# Antibody mutations against a copper-exporting ATPase

The target was the copper-exporting ATPase of Granulibacter bethesdensis, or possibly one domain of it: MTPTTILAIKGMTCEGCVNAVRRILLAVPGVSDASVTLGRAEISGGETARLMEAVRDAGFGAEILATE

The starting antibody Fv, numbered sequentially along each chain, was: VH: EVKLVESGGGLVQPGGSLKLSCAASGITFSSSFMSWVRQTPEKRLEWVAYITGRSSYSYYPDTVKGRFTISRDNAKNSLYLQMSSLRSEDTAMYYCARESFGDPDPLTMDVWGAGTTVTVSS VL: DIQMTQSPSSLSASLGGKVTITCKASQDIYNYLAWYQHKPGKGPRLLIQYASTLKPDIPSRFTGSGSGRDYSFSISNLEPEDIAIYYCLQNHRYLTFGGGTQLEIK

All structures and binding changes described here were predicted by computation, not observed in experiments.

## Heavy Tyr57Phe

Heavy Tyr57Phe, in CDR-H2, was predicted to be harmless, with no gain to displace the parent. Tyrosine had lain against target Ala27, Val28, Pro29 and Ala54 and hydrogen-bonded to the Arg50 backbone. Phenylalanine lost that bond but rested on Val28, Arg50, Glu53 and Ala54, suggesting that the hydroxyl was dispensable.

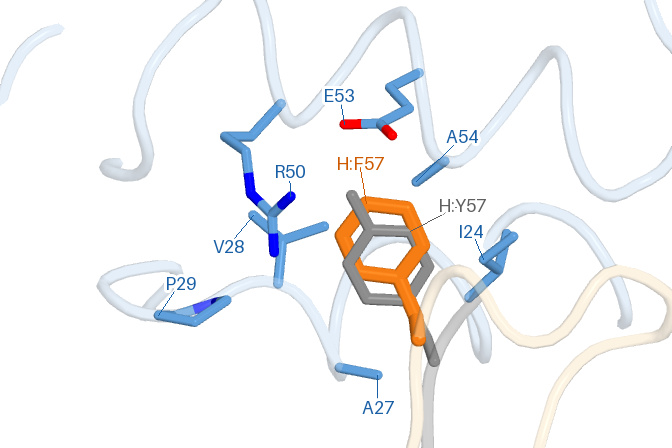
Heavy Tyr57Phe near target Val28, Arg50 and Ala54, with the old side chain gray, the new one orange and the target blue. Throughout, dashed lines are the polar contacts of just the one model drawn; the text goes by what most predictions agree on, which may be fewer bonds.

## Light Tyr32Leu

Light Tyr32Leu, in CDR-L1, was expected to hurt binding. The tyrosine had hydrogen-bonded to target Glu15 and leaned on Asn19. The mutant could not be placed reliably, but leucine has neither a hydroxyl nor a flat ring, and either loss could have mattered.

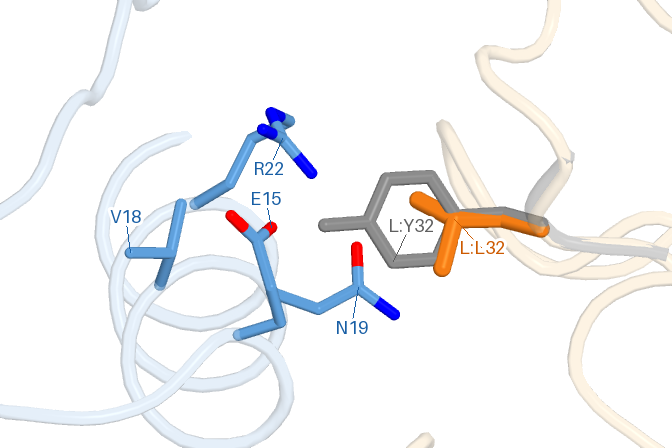
Light Tyr32Leu, overlaid on the parent's pose, beside target Glu15 and Asn19.

## Heavy Tyr50Glu and Tyr57Trp, light Leu95Ile

The mutant combining heavy Tyr50Glu and Tyr57Trp with light Leu95Ile ranked lower than the parent. Heavy Tyr50 had covered target Arg23 and Ala27 and hydrogen-bonded to the Arg23 backbone, while light Leu95 also touched Arg23. With no dependable pose, the cause remained open, although glutamate would replace a broad ring with a charge beside nonpolar Ala27.

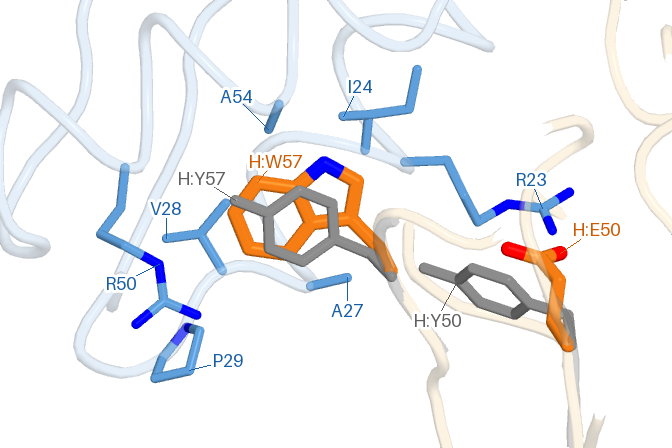
Heavy Tyr50Glu and Tyr57Trp, overlaid on the parent's pose, near target Arg23, Ala27 and Val28.

## Heavy Tyr50Gln, Ser56Arg and Phe101Met, light His92Trp

Together, heavy Tyr50Gln, Ser56Arg and Phe101Met and light His92Trp were predicted to destabilize the complex. In the parent, heavy Ser56 hydrogen-bonded to target Asp57, heavy Phe101 lay against Gly16, Cys17, Ala20 and Phe60, and light His92 met Arg22. The mutant's placement was uncertain. Removing two interface rings may have been costly, but no mutation could be blamed individually.

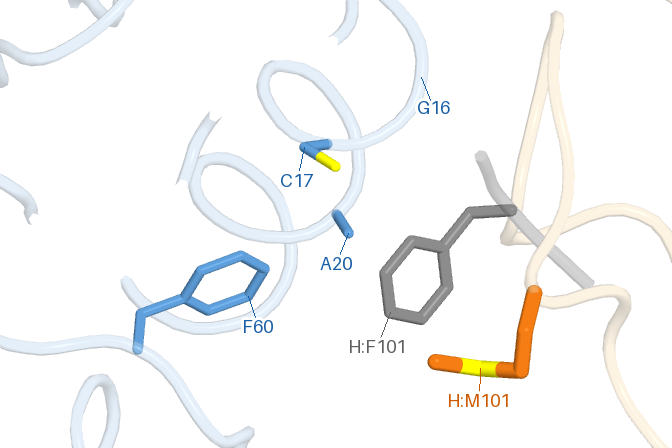
Heavy Phe101Met beside target Gly16, Cys17, Ala20 and Phe60.

## Heavy Thr52Leu, light His92Tyr and Tyr94His

Heavy Thr52Leu with light His92Tyr and Tyr94His was predicted to be helpful, and this mutant became the parent. Heavy position 52 exchanged target Ile24 for Ala54 and Asp57 on another helix. In CDR-L3, position 92 moved from target Arg22 to Leu26, while position 94 left Leu26 and only grazed Arg23 and Ala27. Heavy Tyr50 lost its hydrogen bond. Better nonpolar packing may have compensated, though the three contributions were inseparable.

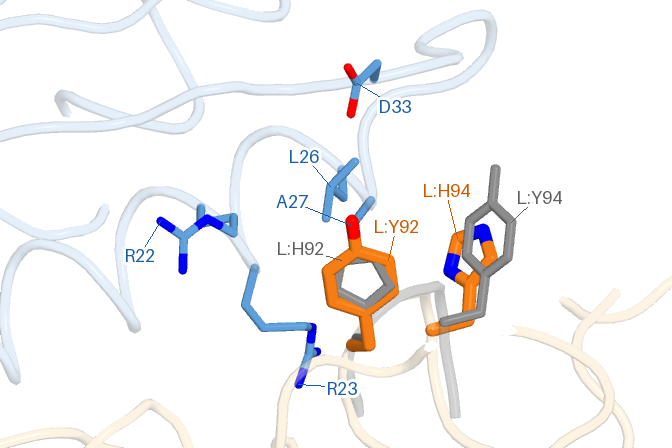
Light His92Tyr and Tyr94His near target Arg22, Leu26 and Ala27.

## Heavy Phe33Val, Tyr50Glu and Leu107Met, light Asn91Gly

A mutant carrying heavy Phe33Val, Tyr50Glu and Leu107Met and light Asn91Gly ranked far lower. Heavy Phe33 and Leu107 had both rested on target Ile24, with Leu107 also reaching Arg23. Heavy Tyr50 and light Asn91 had made only glancing contacts. No reliable structure emerged, but losing two rings plausibly uncovered the nonpolar face of this target helix.

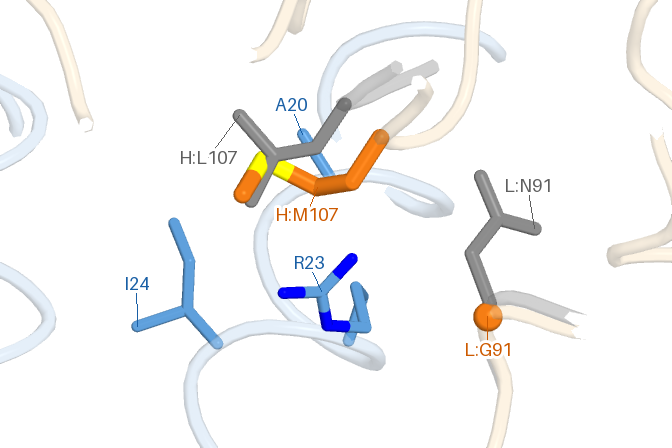
Heavy Leu107Met and light Asn91Gly, overlaid on the parent's pose, near target Ala20, Arg23 and Ile24.

## Heavy Leu52Asn, Ser56His and Pro104Leu

Heavy Leu52Asn, Ser56His and Pro104Leu were jointly expected to hurt binding. Leu52 had contacted target Ala54 and Asp57, Ser56 had hydrogen-bonded to Glu53, and Pro104 had skimmed Gly16. The new pose was unresolved, so lost nonpolar contact at 52 and crowding at 56 were only possibilities.

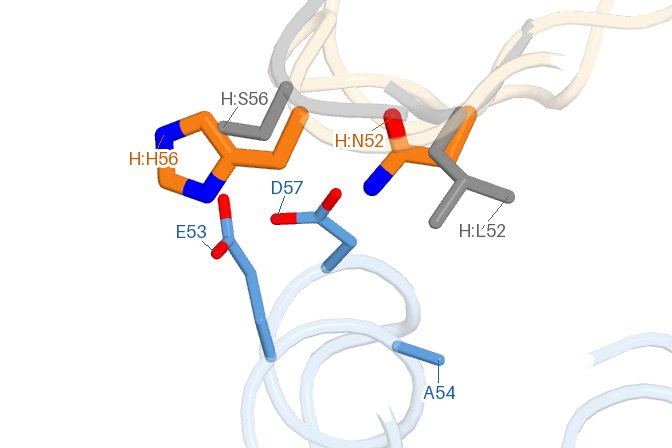
Heavy Leu52Asn and Ser56His, overlaid on the parent's pose, near target Glu53, Ala54 and Asp57.

## Light Asn91Glu

On its own, light Asn91Glu was predicted to stabilize the complex, and it was carried forward. Asparagine had brushed target Arg23, and glutamate lightly touched both Asn19 and Arg23. A negative charge near the arginine may have been favorable, although no salt bridge appeared. Elsewhere, heavy Leu52 gained contact with target Ala27, and light Tyr32 added a hydrogen bond to the Glu15 backbone.

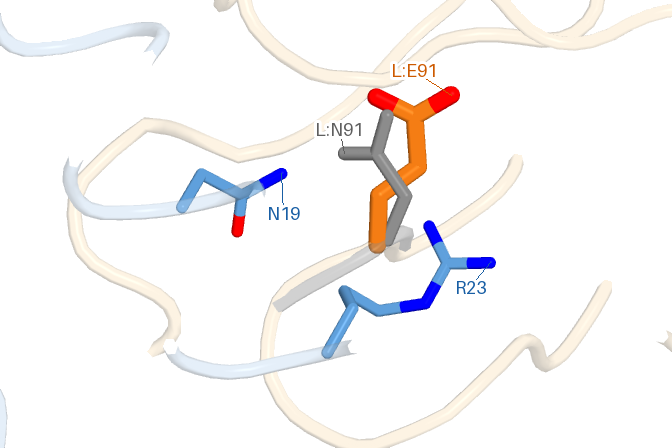
Light Asn91Glu beside target Asn19 and Arg23.

## Light Tyr32Phe

The single mutation light Tyr32Phe was predicted to be harmful. Phenylalanine still lay against target Glu15 and Asn19, but could not form tyrosine's hydrogen bonds to the Glu15 side chain and backbone. The hydroxyl therefore appeared useful in this parent.

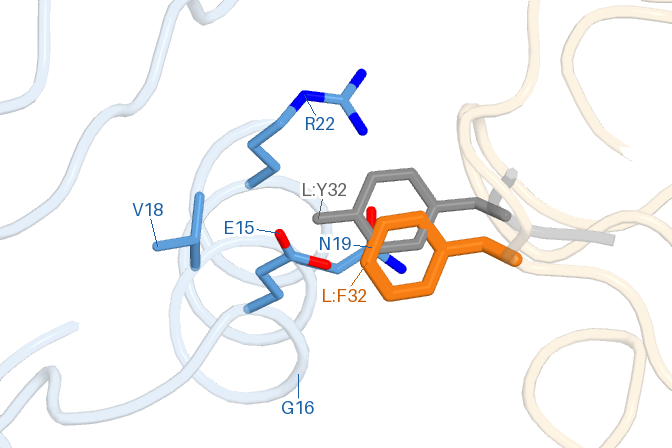
Light Tyr32Phe beside target Glu15 and Asn19.

## Heavy Ser58Thr, light Tyr32Phe and Glu91Asp

Combining heavy Ser58Thr with light Tyr32Phe and Glu91Asp was expected to hurt binding severely. Heavy Ser58 had only skirted target Ala27, and the mutant had no trustworthy pose. The loss exceeded that of Tyr32Phe alone, perhaps because the shorter aspartate held its charge farther from target Arg23, though the threonine could have contributed.

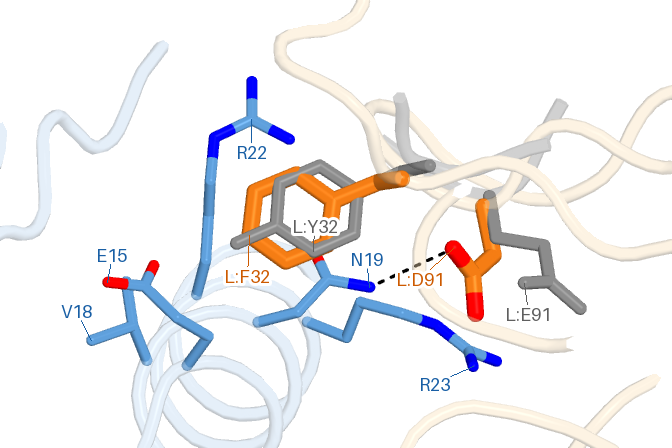
Light Tyr32Phe and Glu91Asp near target Glu15, Asn19 and Arg23.

## Heavy Phe33Tyr, Leu52Ser and Pro104Asp, light Tyr32Phe

Heavy Phe33Tyr, Leu52Ser and Pro104Asp with light Tyr32Phe ranked below the parent. Heavy Tyr33 kept target Ile24 and hydrogen-bonded to the Ala20 backbone. Heavy Ser52 gave up Ala27 but bonded to Asp57, while heavy Asp104 found no stable partner. Light Phe32 lost Glu15. The new hydrogen bonds apparently did not repay the losses.

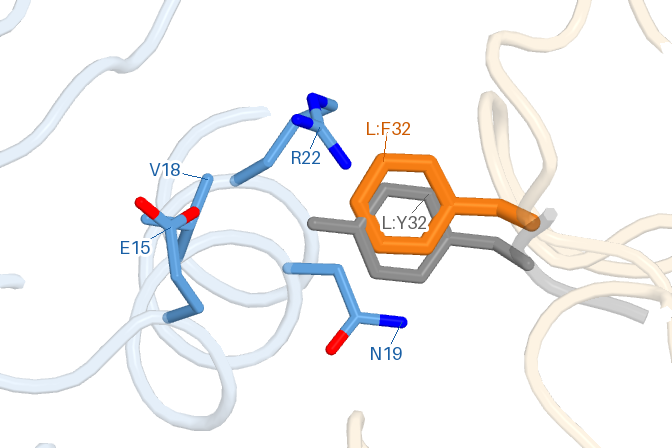
Light Tyr32Phe near target Glu15, Asn19 and Arg22.

## Heavy Ser55Asn and Tyr57His, light Tyr32Phe

The set of heavy Ser55Asn and Tyr57His and light Tyr32Phe was predicted to destabilize the complex greatly. Heavy position 55 loosened its contact with target Asp57. Heavy His57 hydrogen-bonded to Asp57 but abandoned Ala27, Pro29 and Arg50, and light Phe32 again lost Glu15. Light His94 and Leu95 also let go of target Leu26 and Arg23, respectively. Polar bonds seemed a poor substitute for this packing.

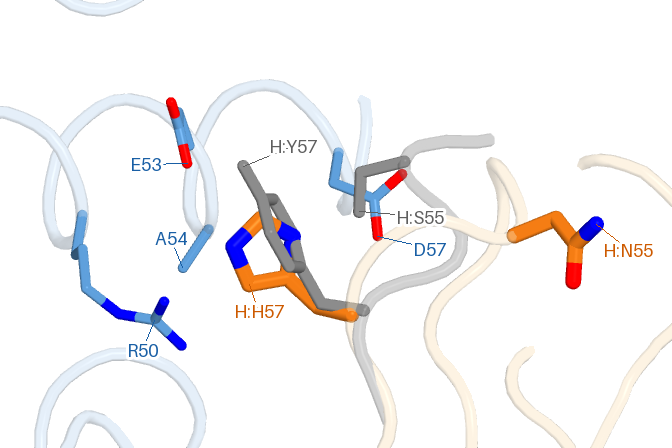
Heavy Ser55Asn and Tyr57His near target Glu53, Ala54 and Asp57.

## Heavy Phe33Trp, Leu52Ile and Ser58Pro

Heavy Phe33Trp, Leu52Ile and Ser58Pro proved harmful in the prediction. Trp33 reached beyond target Ile24 to Ala20 and Ala58, but Ile52 lost Ala27 and Pro58 made no lasting contact. Light Tyr32 also lost its bond to the Glu15 backbone. Proline may have strained CDR-H2, but the contacts gave no clear explanation.

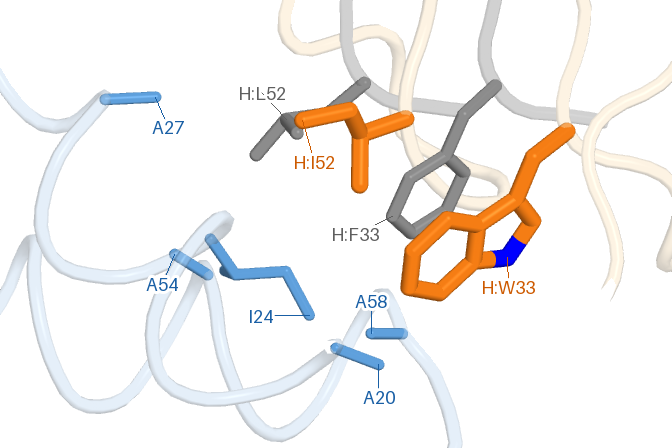
Heavy Phe33Trp and Leu52Ile near target Ala20, Ile24, Ala27 and Ala58.

## Heavy Tyr50Trp, Tyr57Ile and Ser58Thr, light Tyr32Phe

Heavy Tyr50Trp, Tyr57Ile and Ser58Thr with light Tyr32Phe were expected to help binding, and all were carried forward. Where heavy Tyr50 had covered only target Ala27, tryptophan spanned Arg23, Ile24 and Ala27. Heavy Ile57 gave up a hydrogen bond to Glu53 and settled against nonpolar Ala27, Val28 and Ala54, while Thr58 remained peripheral. Heavy Leu52 shifted to target Ala54 and Asp57, and the heavy Gly53 backbone bonded to Asp57. Light Phe32 again lacked the bonds to Glu15, so it was probably tolerated rather than beneficial.

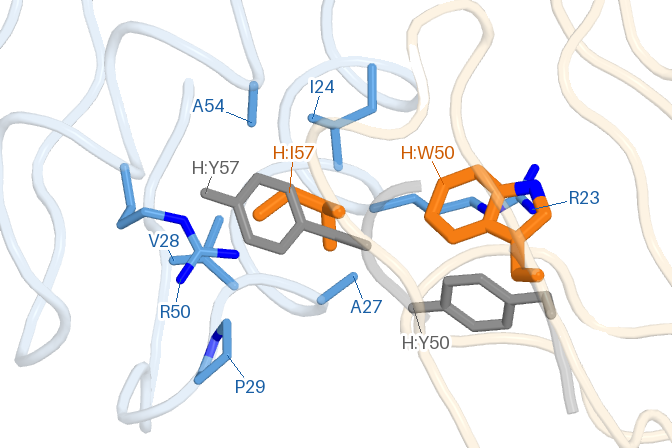
Heavy Tyr50Trp and Tyr57Ile near target Arg23, Ile24, Ala27, Val28 and Ala54.

## Heavy Trp50Tyr

The reversion heavy Trp50Tyr ranked lower, and the parent was retained. Tyrosine lost target Ile24 and made only faint contact with Arg23 and Ala27, while heavy Leu52 moved from Ala54 and Asp57 back to Ile24. This single change supported a contribution from tryptophan itself, probably through its larger ring covering the helix.

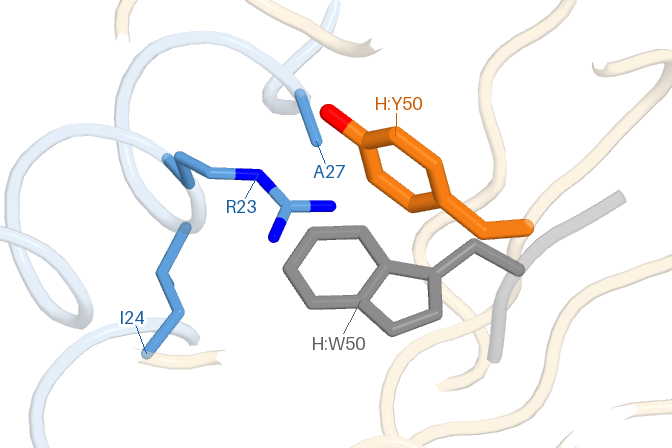
Heavy Trp50Tyr beside target Arg23, Ile24 and Ala27.

## What the predictions favored

The best design carried heavy Tyr50Trp, Thr52Leu, Tyr57Ile and Ser58Thr and light Tyr32Phe, Asn91Glu, His92Tyr and Tyr94His. It ranked far higher than the start and had a confidently modelled interface.

Its sequence was: VH: EVKLVESGGGLVQPGGSLKLSCAASGITFSSSFMSWVRQTPEKRLEWVAWILGRSSITYYPDTVKGRFTISRDNAKNSLYLQMSSLRSEDTAMYYCARESFGDPDPLTMDVWGAGTTVTVSS VL: DIQMTQSPSSLSASLGGKVTITCKASQDIYNFLAWYQHKPGKGPRLLIQYASTLKPDIPSRFTGSGSGRDYSFSISNLEPEDIAIYYCLQEYRHLTFGGGTQLEIK

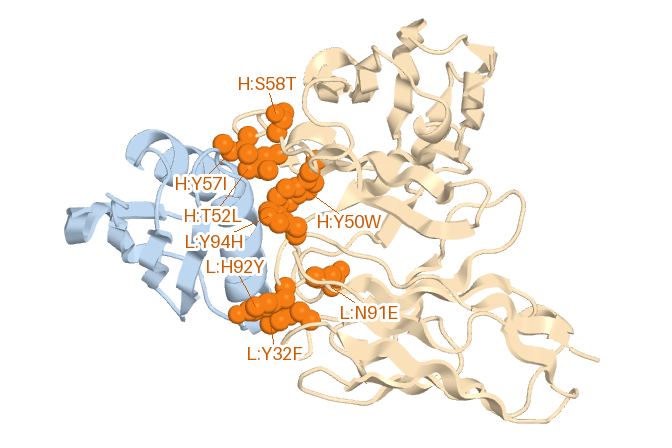
The final complex, with the target pale blue, the binder pale orange and side chains differing from the start as orange spheres.

The predictions favored nonpolar coverage of target Ala20, Ile24, Ala27 and Ala54. This came from tryptophan at heavy 50, leucine at heavy 52, isoleucine at heavy 57 and the original phenylalanines at heavy 33 and 101. Polar contacts surrounded that patch: heavy Glu99 formed a salt bridge with target Arg23, light Arg93 formed one with Asp33, and heavy Gly53, Arg54 and Ser56 hydrogen-bonded to Asp57. Glutamate was preferred to asparagine at light 91. At light 32, tyrosine outranked both replacements tested alone, so restoring it would be worth testing.

The changes to avoid were less certain, because most came in combinations. Every mutant with glutamate or glutamine at heavy 50, or a smaller polar residue at heavy 52, ranked lower, and added hydrogen bonds did not rescue mutants that gave up nonpolar packing.